Stepwise replacements in a minibinder against a bacterial phosphatase domain

The target is a bacterial phosphotyrosine protein phosphatase I domain-containing protein.

Target sequence: MKKILFVCSQNRLRSPTAEQVVASRPDLEVDSAGTNNEAENPLTSELVRWADVIVVMEKIHRRKVQQRFRSSLNGKRLNCLDIPDDYAFMVLALITPRHARLDRHLPIS

Starting binder, 68 residues: SLKAELKPFFKEQMRRIKAENEGVEELEIAAMGVMMWVMGQIGPVASESQKQQALEAYQEALQEVKNQ

A model of the two together, with the target as the first chain:
Amino acid sequence: MKKILFVCSQNRLRSPTAEQVVASRPDLEVDSAGTNNEAENPLTSELVRWADVIVVMEKIHRRKVQQRFRSSLNGKRLNCLDIPDDYAFMVLALITPRHARLDRHLPIS
Amino acid sequence: SLKAELKPFFKEQMRRIKAENEGVEELEIAAMGVMMWVMGQIGPVASESQKQQALEAYQEALQEVKNQ
């Protein structure tokens, strides 16, 4: 069973939605980790060694993983999705309720 | 709708990944990564309905890119 580790800044992937995504490939063993110390599942050398393939989301994640886990990465396949970091604001804007975005700027909505 | 707004983003990333990779498995694994990135951005604030719309956008985009 191929072991895939997804890496981002903060890992919030313990959800029914994430389980539905992974369920399309039951032949894969999937886990996820965050590069931030306060992440729900912080990235460790043990997770890096466990993985057959490590998938990082943005260039900053690749840089952090390569810098901190260089020796554990020996022989590992490391793929970067290279998602542009400017999309984060766009994605969040699509789901932020209009009234919640205004509460700090206007005392009455 | 959120689905209508996210689907073009998913397709753009998946097309780029497909052009850069040689196989369907590699595309599917990378597409999972793009979806997990989106869930990391929206998960703290998204409603269950918005999460379902994101899932549907992802599923439709992946199917359409695989058929190209």

All structures and binding effects described here are inferred by computation rather than measured.

The first candidate changes binder Glu12 to Gln and Ala30 to Leu. Glu12, in helix 1, hydrogen-bonds to target Tyr87, and Ala30, in helix 2, grazes target Leu81. Predicted affinity stays about level with the starting design, which remains the template for further replacements. Gln12 keeps the hydrogen bond and Leu30 reaches target Val55, Asn79 and Leu81, but contacts lost elsewhere may offset the gain.

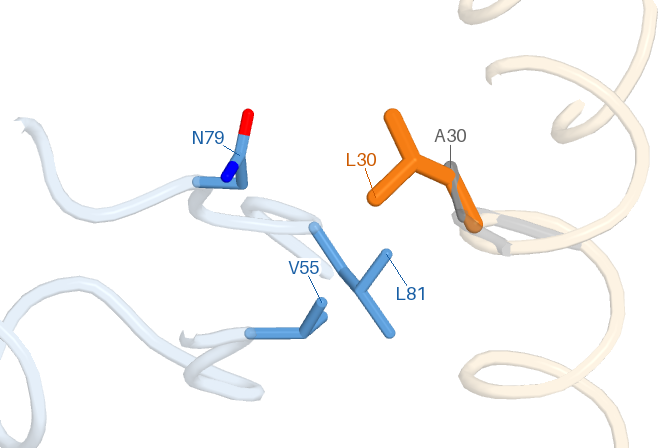
Binder Ala30 to Leu beside target Val55, Asn79 and Leu81, with the old side chain gray, the new one orange and target residues blue. Each close-up shows one of several predicted models, with close polar atoms joined by dashes; the text counts only contacts that most of the models share.

Next come Gln13 to Asn and Gln50 to Phe. Binder Gln13 brushes target Ile83, Pro84 and Tyr87, while Gln50, in helix 3, packs against target Ile95 and hydrogen-bonds to its backbone. Think of the pair as a predicted downgrade to binding. Asn13 meets target Tyr87 and Phe50 still touches Ile95, but phenylalanine cannot make the hydrogen bond, which may contribute.

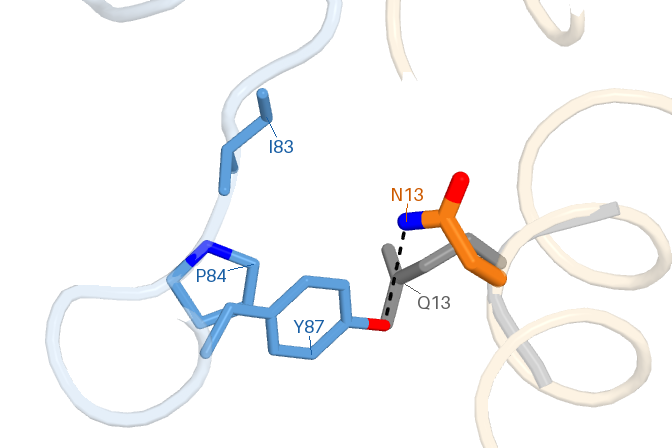
Binder Gln13 to Asn beside target Ile83, Pro84 and Tyr87.

Another candidate combines Phe9 to Tyr, where helix 1 rests on target Tyr87, with Gln50 to Glu, beside target Ile95. These replacements appear inconsequential for predicted binding. Tyr9 adds target Met90, while Glu50 keeps its packing but loses the backbone hydrogen bond, so that bond seems not to be essential.

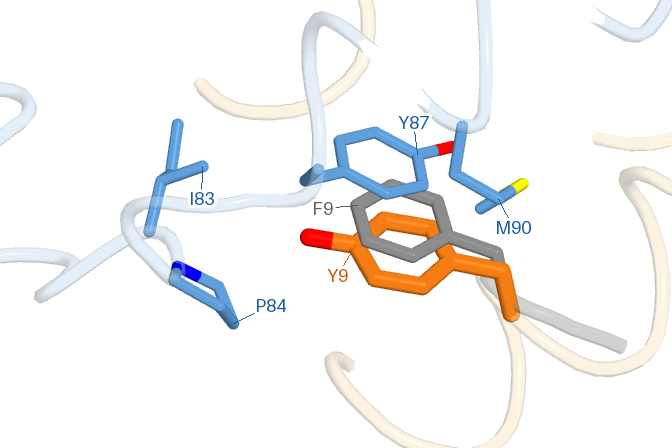
Binder Phe9 to Tyr beside target Ile83, Pro84, Tyr87 and Met90.

Glu12 to Asn and Glu25 to Lys alter two acidic binder residues. Glu12 bonds to target Tyr87, and Glu25, in helix 2, forms salt bridges with target Lys2 and Arg25 while lying near the like-charged Asp27. The variant is predicted to be affinity-preserving. Neither new residue holds a steady contact, suggesting that these polar interactions contribute little overall.

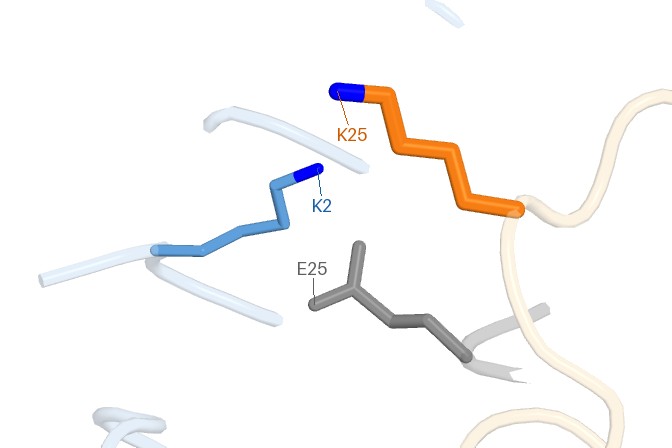
Binder Glu25 to Lys near target Lys2, with the old binder laid onto the new pose.

Met35 to Phe and Gly40 to Leu both fall in binder helix 2. Met35 lies against target Val21, and Gly40 has no steady partner. Predicted affinity rises above the template's, and both replacements are carried forward. Phe35 covers target Thr17, Ala18 and Val21, while Leu40 reaches target Arg12, Leu13 and Met57. Burying more nonpolar surface probably helps, although the credit cannot be divided.

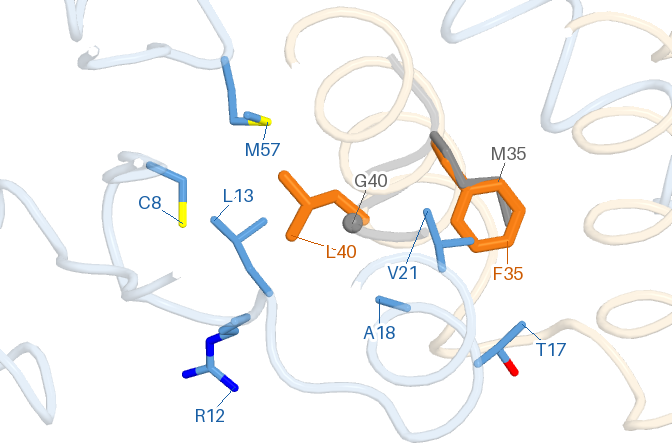
Binder Met35 to Phe and Gly40 to Leu among target Arg12, Leu13, Thr17, Ala18, Val21 and Met57.

The new template receives Ala30 to Val and Ile42 to Lys. Binder Ala30 grazes target Leu81, and Ile42 sits against target Val91 and Ile95. The prediction is a downgrade to binding. Val30 gains no contact, and Lys42 keeps only Ile95. A charged side chain plausibly suits this hydrophobic patch poorly.

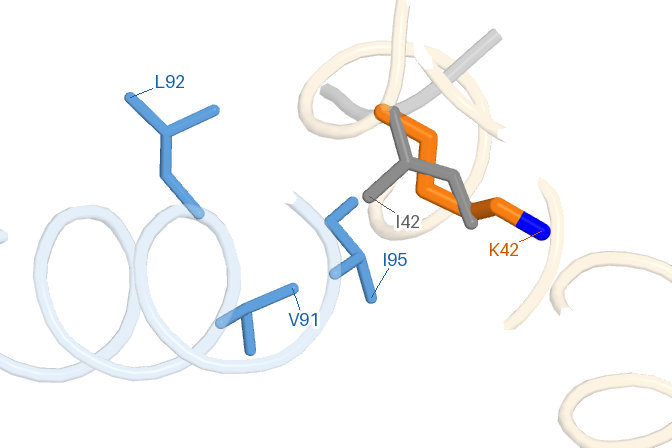
Binder Ile42 to Lys beside target Val91, Leu92 and Ile95.

Glu12 to Gly and Ile29 to Ala shrink binder residues that touch target Tyr87 and Ile4, respectively. The pair appears detrimental to predicted binding. Gly12 loses the hydrogen bond, and Ala29 still meets Ile4. Since that bond seemed dispensable earlier, likelier causes are glycine's tendency to loosen helices or alanine's thinner cover of the target strand.

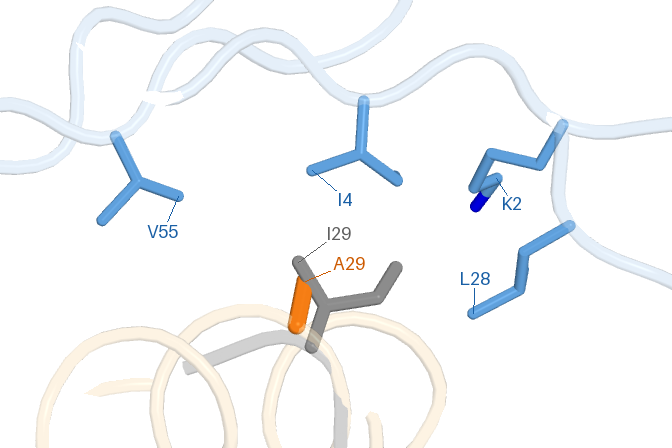
Binder Ile29 to Ala beside target Lys2, Ile4, Leu28 and Val55.

Phe35 to Ala is paired with Leu55 to Phe. Binder Phe35 spans target Thr17, Ala18 and Val21, and Leu55, in helix 3, touches target Thr17 and Gln20. The variant is classed as affinity-lowering in the prediction. Ala35 retains only Val21, while Phe55 contacts target Gln20, Val21 and Ser24. The ring added on helix 3 apparently cannot make up for the one removed from helix 2.

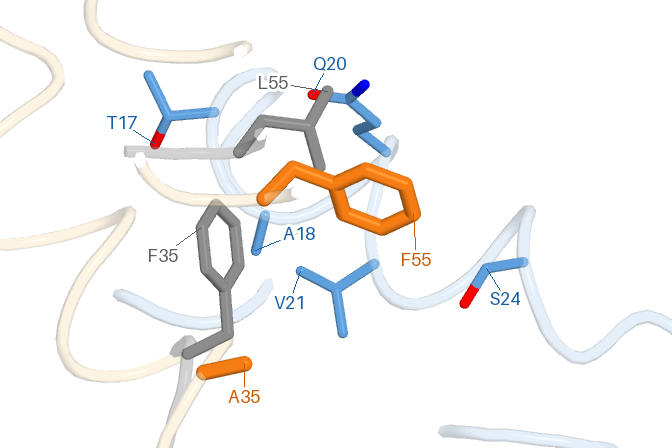
Binder Leu55 to Phe and Phe35 to Ala beside target Thr17, Ala18, Gln20, Val21 and Ser24.

The next candidate carries Phe9 to Trp and Met32 to Asp. Binder Phe9 touches target Ile83 and Tyr87, and Met32, in helix 2, nestles against target Phe6, Val21 and Arg25. Predicted affinity sinks far below the template's. Trp9 keeps both partners, whereas Asp32 trades its packing for a salt bridge to Arg25. Placing a carboxylate in a largely nonpolar site probably costs more than the bridge returns.

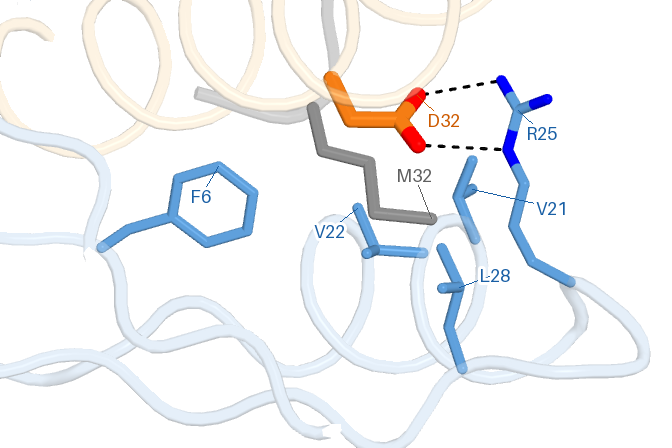
Binder Met32 to Asp beside target Phe6, Val21, Val22, Arg25 and Leu28.

Glu5 to Ile changes a helix 1 residue lying against target Leu94, and Met36 to Leu changes a helix 2 residue touching target Phe6 and Leu13. Think of these together as a predicted downgrade to binding. Both keep their partners, and Leu36 adds target Ala18. Binder Leu6, Phe35 and Leu40 each lose a contact, but the cause is unclear.

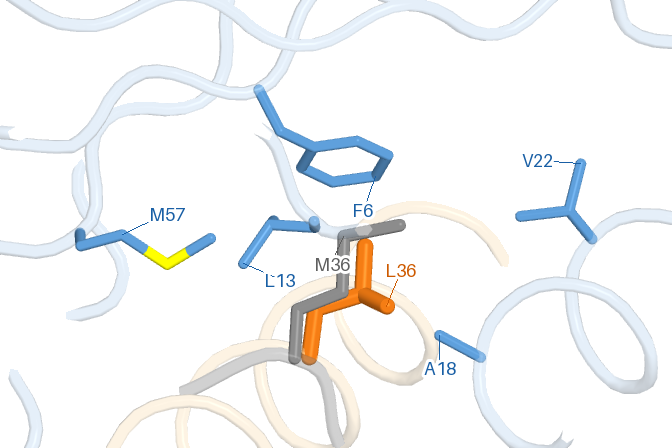
Binder Met36 to Leu beside target Phe6, Leu13, Ala18, Val22 and Met57.

Glu25 to Trp accompanies Phe35 to His. Binder Glu25 pairs with target Lys2 and Arg25, and Phe35 covers target Thr17, Ala18 and Val21. The combination appears detrimental to predicted binding. Trp25 abandons the salt bridges for target Val55, Asn79 and Leu81, while His35 keeps the old partners. Histidine's polarity may suit that surface less well, or the bulky tryptophan may disturb the fit.

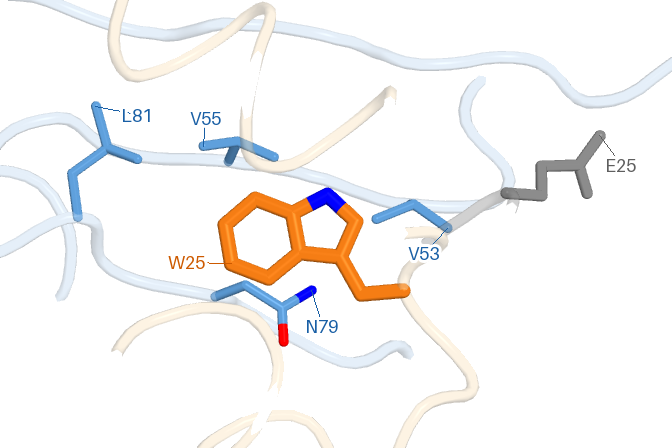
Binder Glu25 to Trp near target Val53, Val55, Asn79 and Leu81, with the old binder laid onto the new pose.

Glu28 to Tyr and Val34 to Ile follow, both in binder helix 2. Glu28 forms a salt bridge with target Arg25, and Val34 touches target Ile83. The variant is predicted to be affinity-lowering. Ile34 finds no new partner, and Tyr28 merely packs against Arg25. Binder Glu25 also loses its bridge, so leaving that arginine without either acidic partner may be the cost.

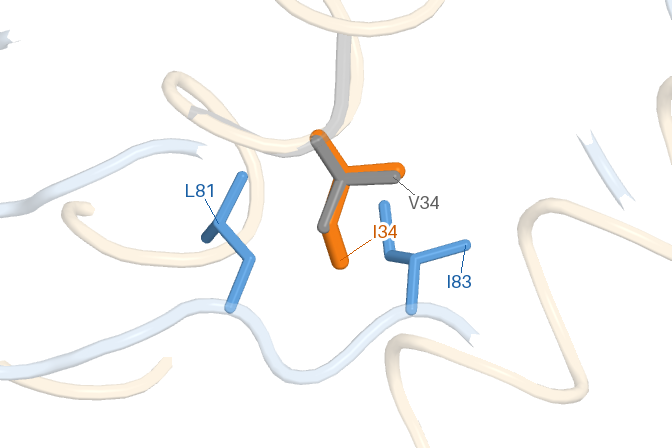
Binder Val34 to Ile beside target Leu81 and Ile83.

Glu5 to Phe and Tyr58 to Met alter binder helices 1 and 3, where the old residues touch target Leu94 and Val21, respectively. Predicted affinity falls well below the template's. Phe5 spreads over target Tyr87, Met90, Val91 and Leu94, and Met58 keeps Val21. These contacts do not explain so large a drop, though Tyr58 might also support the binder's own fold.

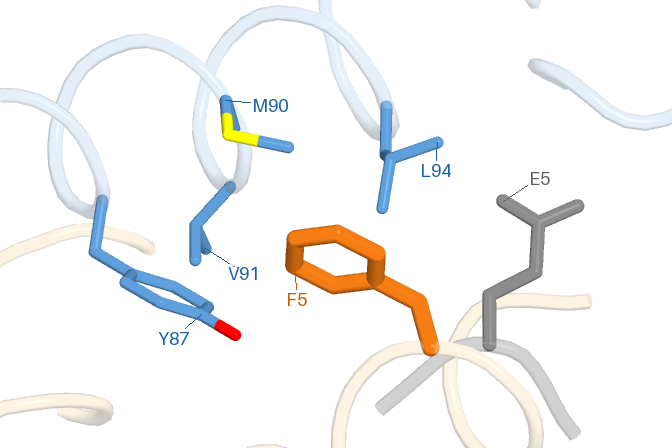
Binder Glu5 to Phe beside target Tyr87, Met90, Val91 and Leu94.

Glu26 to Thr is combined with Ile42 to Leu. In binder helix 2, Glu26 forms salt bridges with target Lys2 and Arg77, and Ile42 touches target Val91 and Ile95. The expected result is a downgrade to binding. Thr26 manages only a hydrogen bond to Arg77, while Leu42 keeps both partners. Lost charge pairing or leucine's different branching could be responsible.

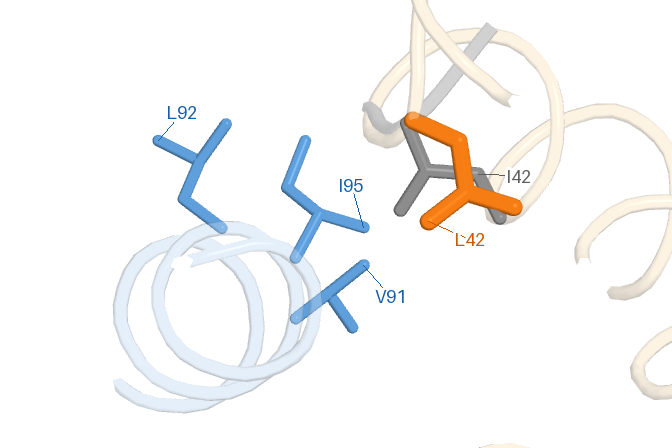
Binder Ile42 to Leu beside target Val91, Leu92 and Ile95.

Ala30 to Ile is now tried with Met36 to Leu. Binder Ala30 grazes target Leu81, and Met36 touches target Phe6 and Leu13. The pair appears beneficial to predicted binding and joins the template. Ile30 packs against target Asn79, and Leu36 again adds target Ala18. Because Leu36 fared worse alongside Ile5, the accompanying replacement seems to matter, but neither candidate tests Leu36 alone.

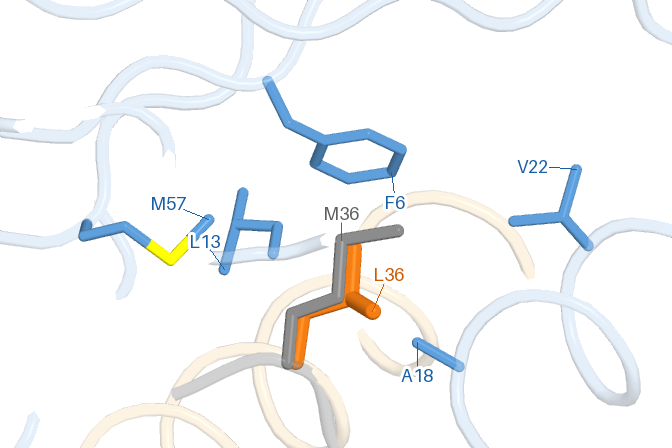
Binder Met36 to Leu beside target Phe6, Leu13, Ala18, Val22 and Met57.

Glu5 to Pro and Gln50 to Glu change binder residues resting on target Leu94 and Ile95, respectively. The variant is classed as affinity-preserving in the prediction, and the template is kept. Pro5 retains Leu94, while Glu50 only skims Ile95. Proline may be tolerated because it lies near the start of the helix.

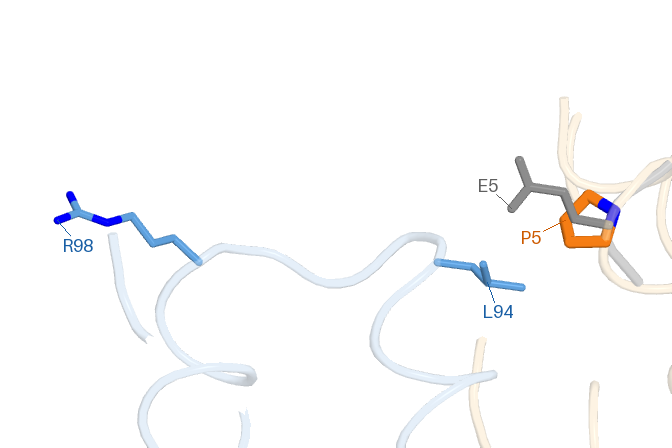
Binder Glu5 to Pro beside target Leu94 and Arg98.

Phe9 to Tyr returns with Phe35 to Leu. Binder Phe9 touches target Ile83 and Tyr87, and Phe35 now touches target Thr17 and Val21. Predicted affinity sinks far below the template's. Tyr9 contacts target Tyr87, Met90 and Leu94, while Leu35 keeps only Val21. Since Tyr9 was tolerated in an earlier setting, losing the ring at position 35 is the likelier cause.

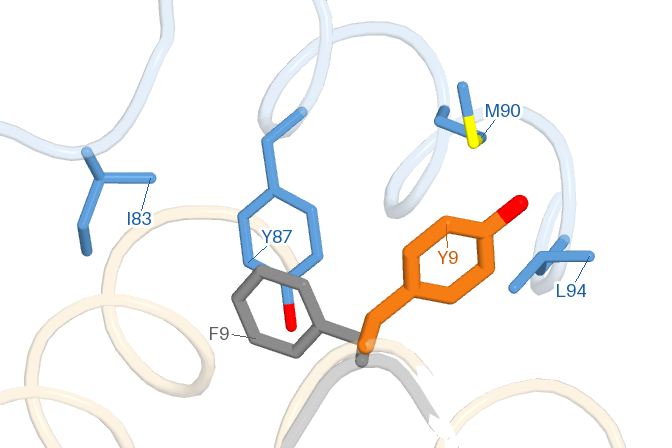
Binder Phe9 to Tyr beside target Ile83, Tyr87, Met90 and Leu94.

Leu36 to Phe is paired with Leu40 to Gly. Binder Leu36 meets target Phe6, Leu13 and Ala18, and Leu40 meets target Arg12 and Leu13. Think of this as a predicted downgrade to binding. Phe36 adds target Val21, but Gly40 has no steady contact. The vacated space probably matters, consistent with the earlier gain when Leu40 arrived alongside Phe35.

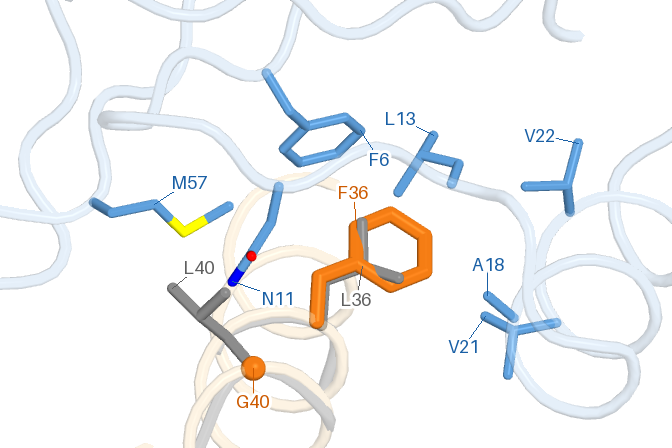
Binder Leu36 to Phe and Leu40 to Gly among target Phe6, Leu13, Ala18, Val21 and Met57.

Arg16 to Gln comes with Val38 to Leu. Binder Arg16, in helix 1, hydrogen-bonds to the backbone of target Leu81 and touches target Asp82, while Val38, in helix 2, just reaches target Val91. The replacements appear beneficial to predicted binding, and both are kept. Gln16 only brushes Asp82, but Leu38 packs against Val91, as binder Ile42 does once more. Fuller nonpolar packing may outweigh the lost hydrogen bond.

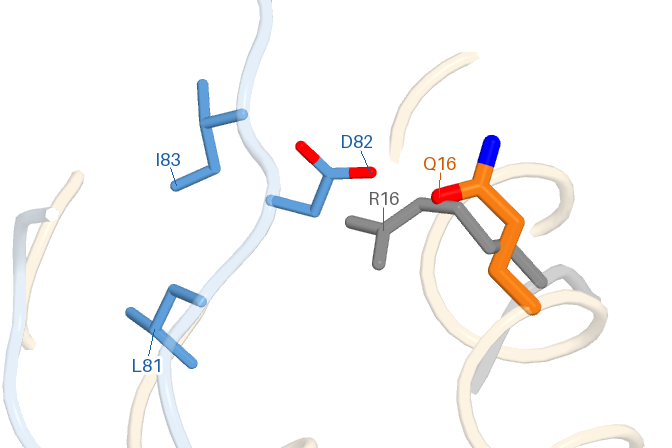
Binder Arg16 to Gln beside target Leu81, Asp82 and Ile83.

This candidate is the best overall, predicted to bind far better than the start, with a confidently modelled interface. It carries Arg16 to Gln, Ala30 to Ile, Met35 to Phe, Met36 to Leu, Val38 to Leu and Gly40 to Leu.

Final binder: SLKAELKPFFKEQMRQIKAENEGVEELEIIAMGVFLWLMLQIGPVASESQKQQALEAYQEALQEVKNQ

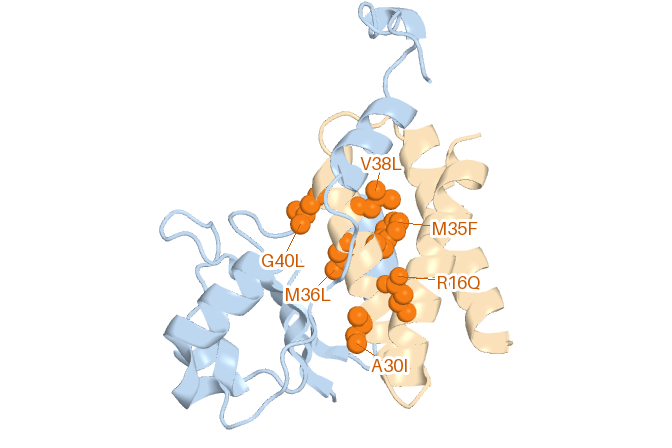
The whole final complex, with the target pale blue, the binder pale orange and side chains that differ from the start as orange spheres.

Against this target, the predictions favor a largely hydrophobic helix 2, though paired replacements leave individual contributions uncertain. They favor binder Met32 and Leu36 against target Phe6, a phenylalanine at position 35 over target Thr17 and Val21, and a leucine at position 40 against target Leu13 and Met57. Binder Ile29 and Ile30 cover the target strand and loop at Ile4 and Asn79, while Leu38 and Ile42 cover the patch formed by target Val91 and Ile95. Binder Trp37, never replaced, packs among target Met57, Leu81, Ile83, Tyr87 and Ala88. The flanking helices contribute aromatic rings, Phe9 on target Tyr87 and Tyr58 on target Val21.

Polar contacts from binder positions 12, 16, 25 and 50 seem more negotiable, although acidic residues at 26 and 28, facing the target's basic side chains, appear worth keeping. The predictions disfavor charge at positions 32 and 42, smaller or more polar residues at 35, and stripping back the side chains at 29 and 40. Added bulk alone brings no dependable predicted gain, so a larger side chain is best placed where it fills a nonpolar gap.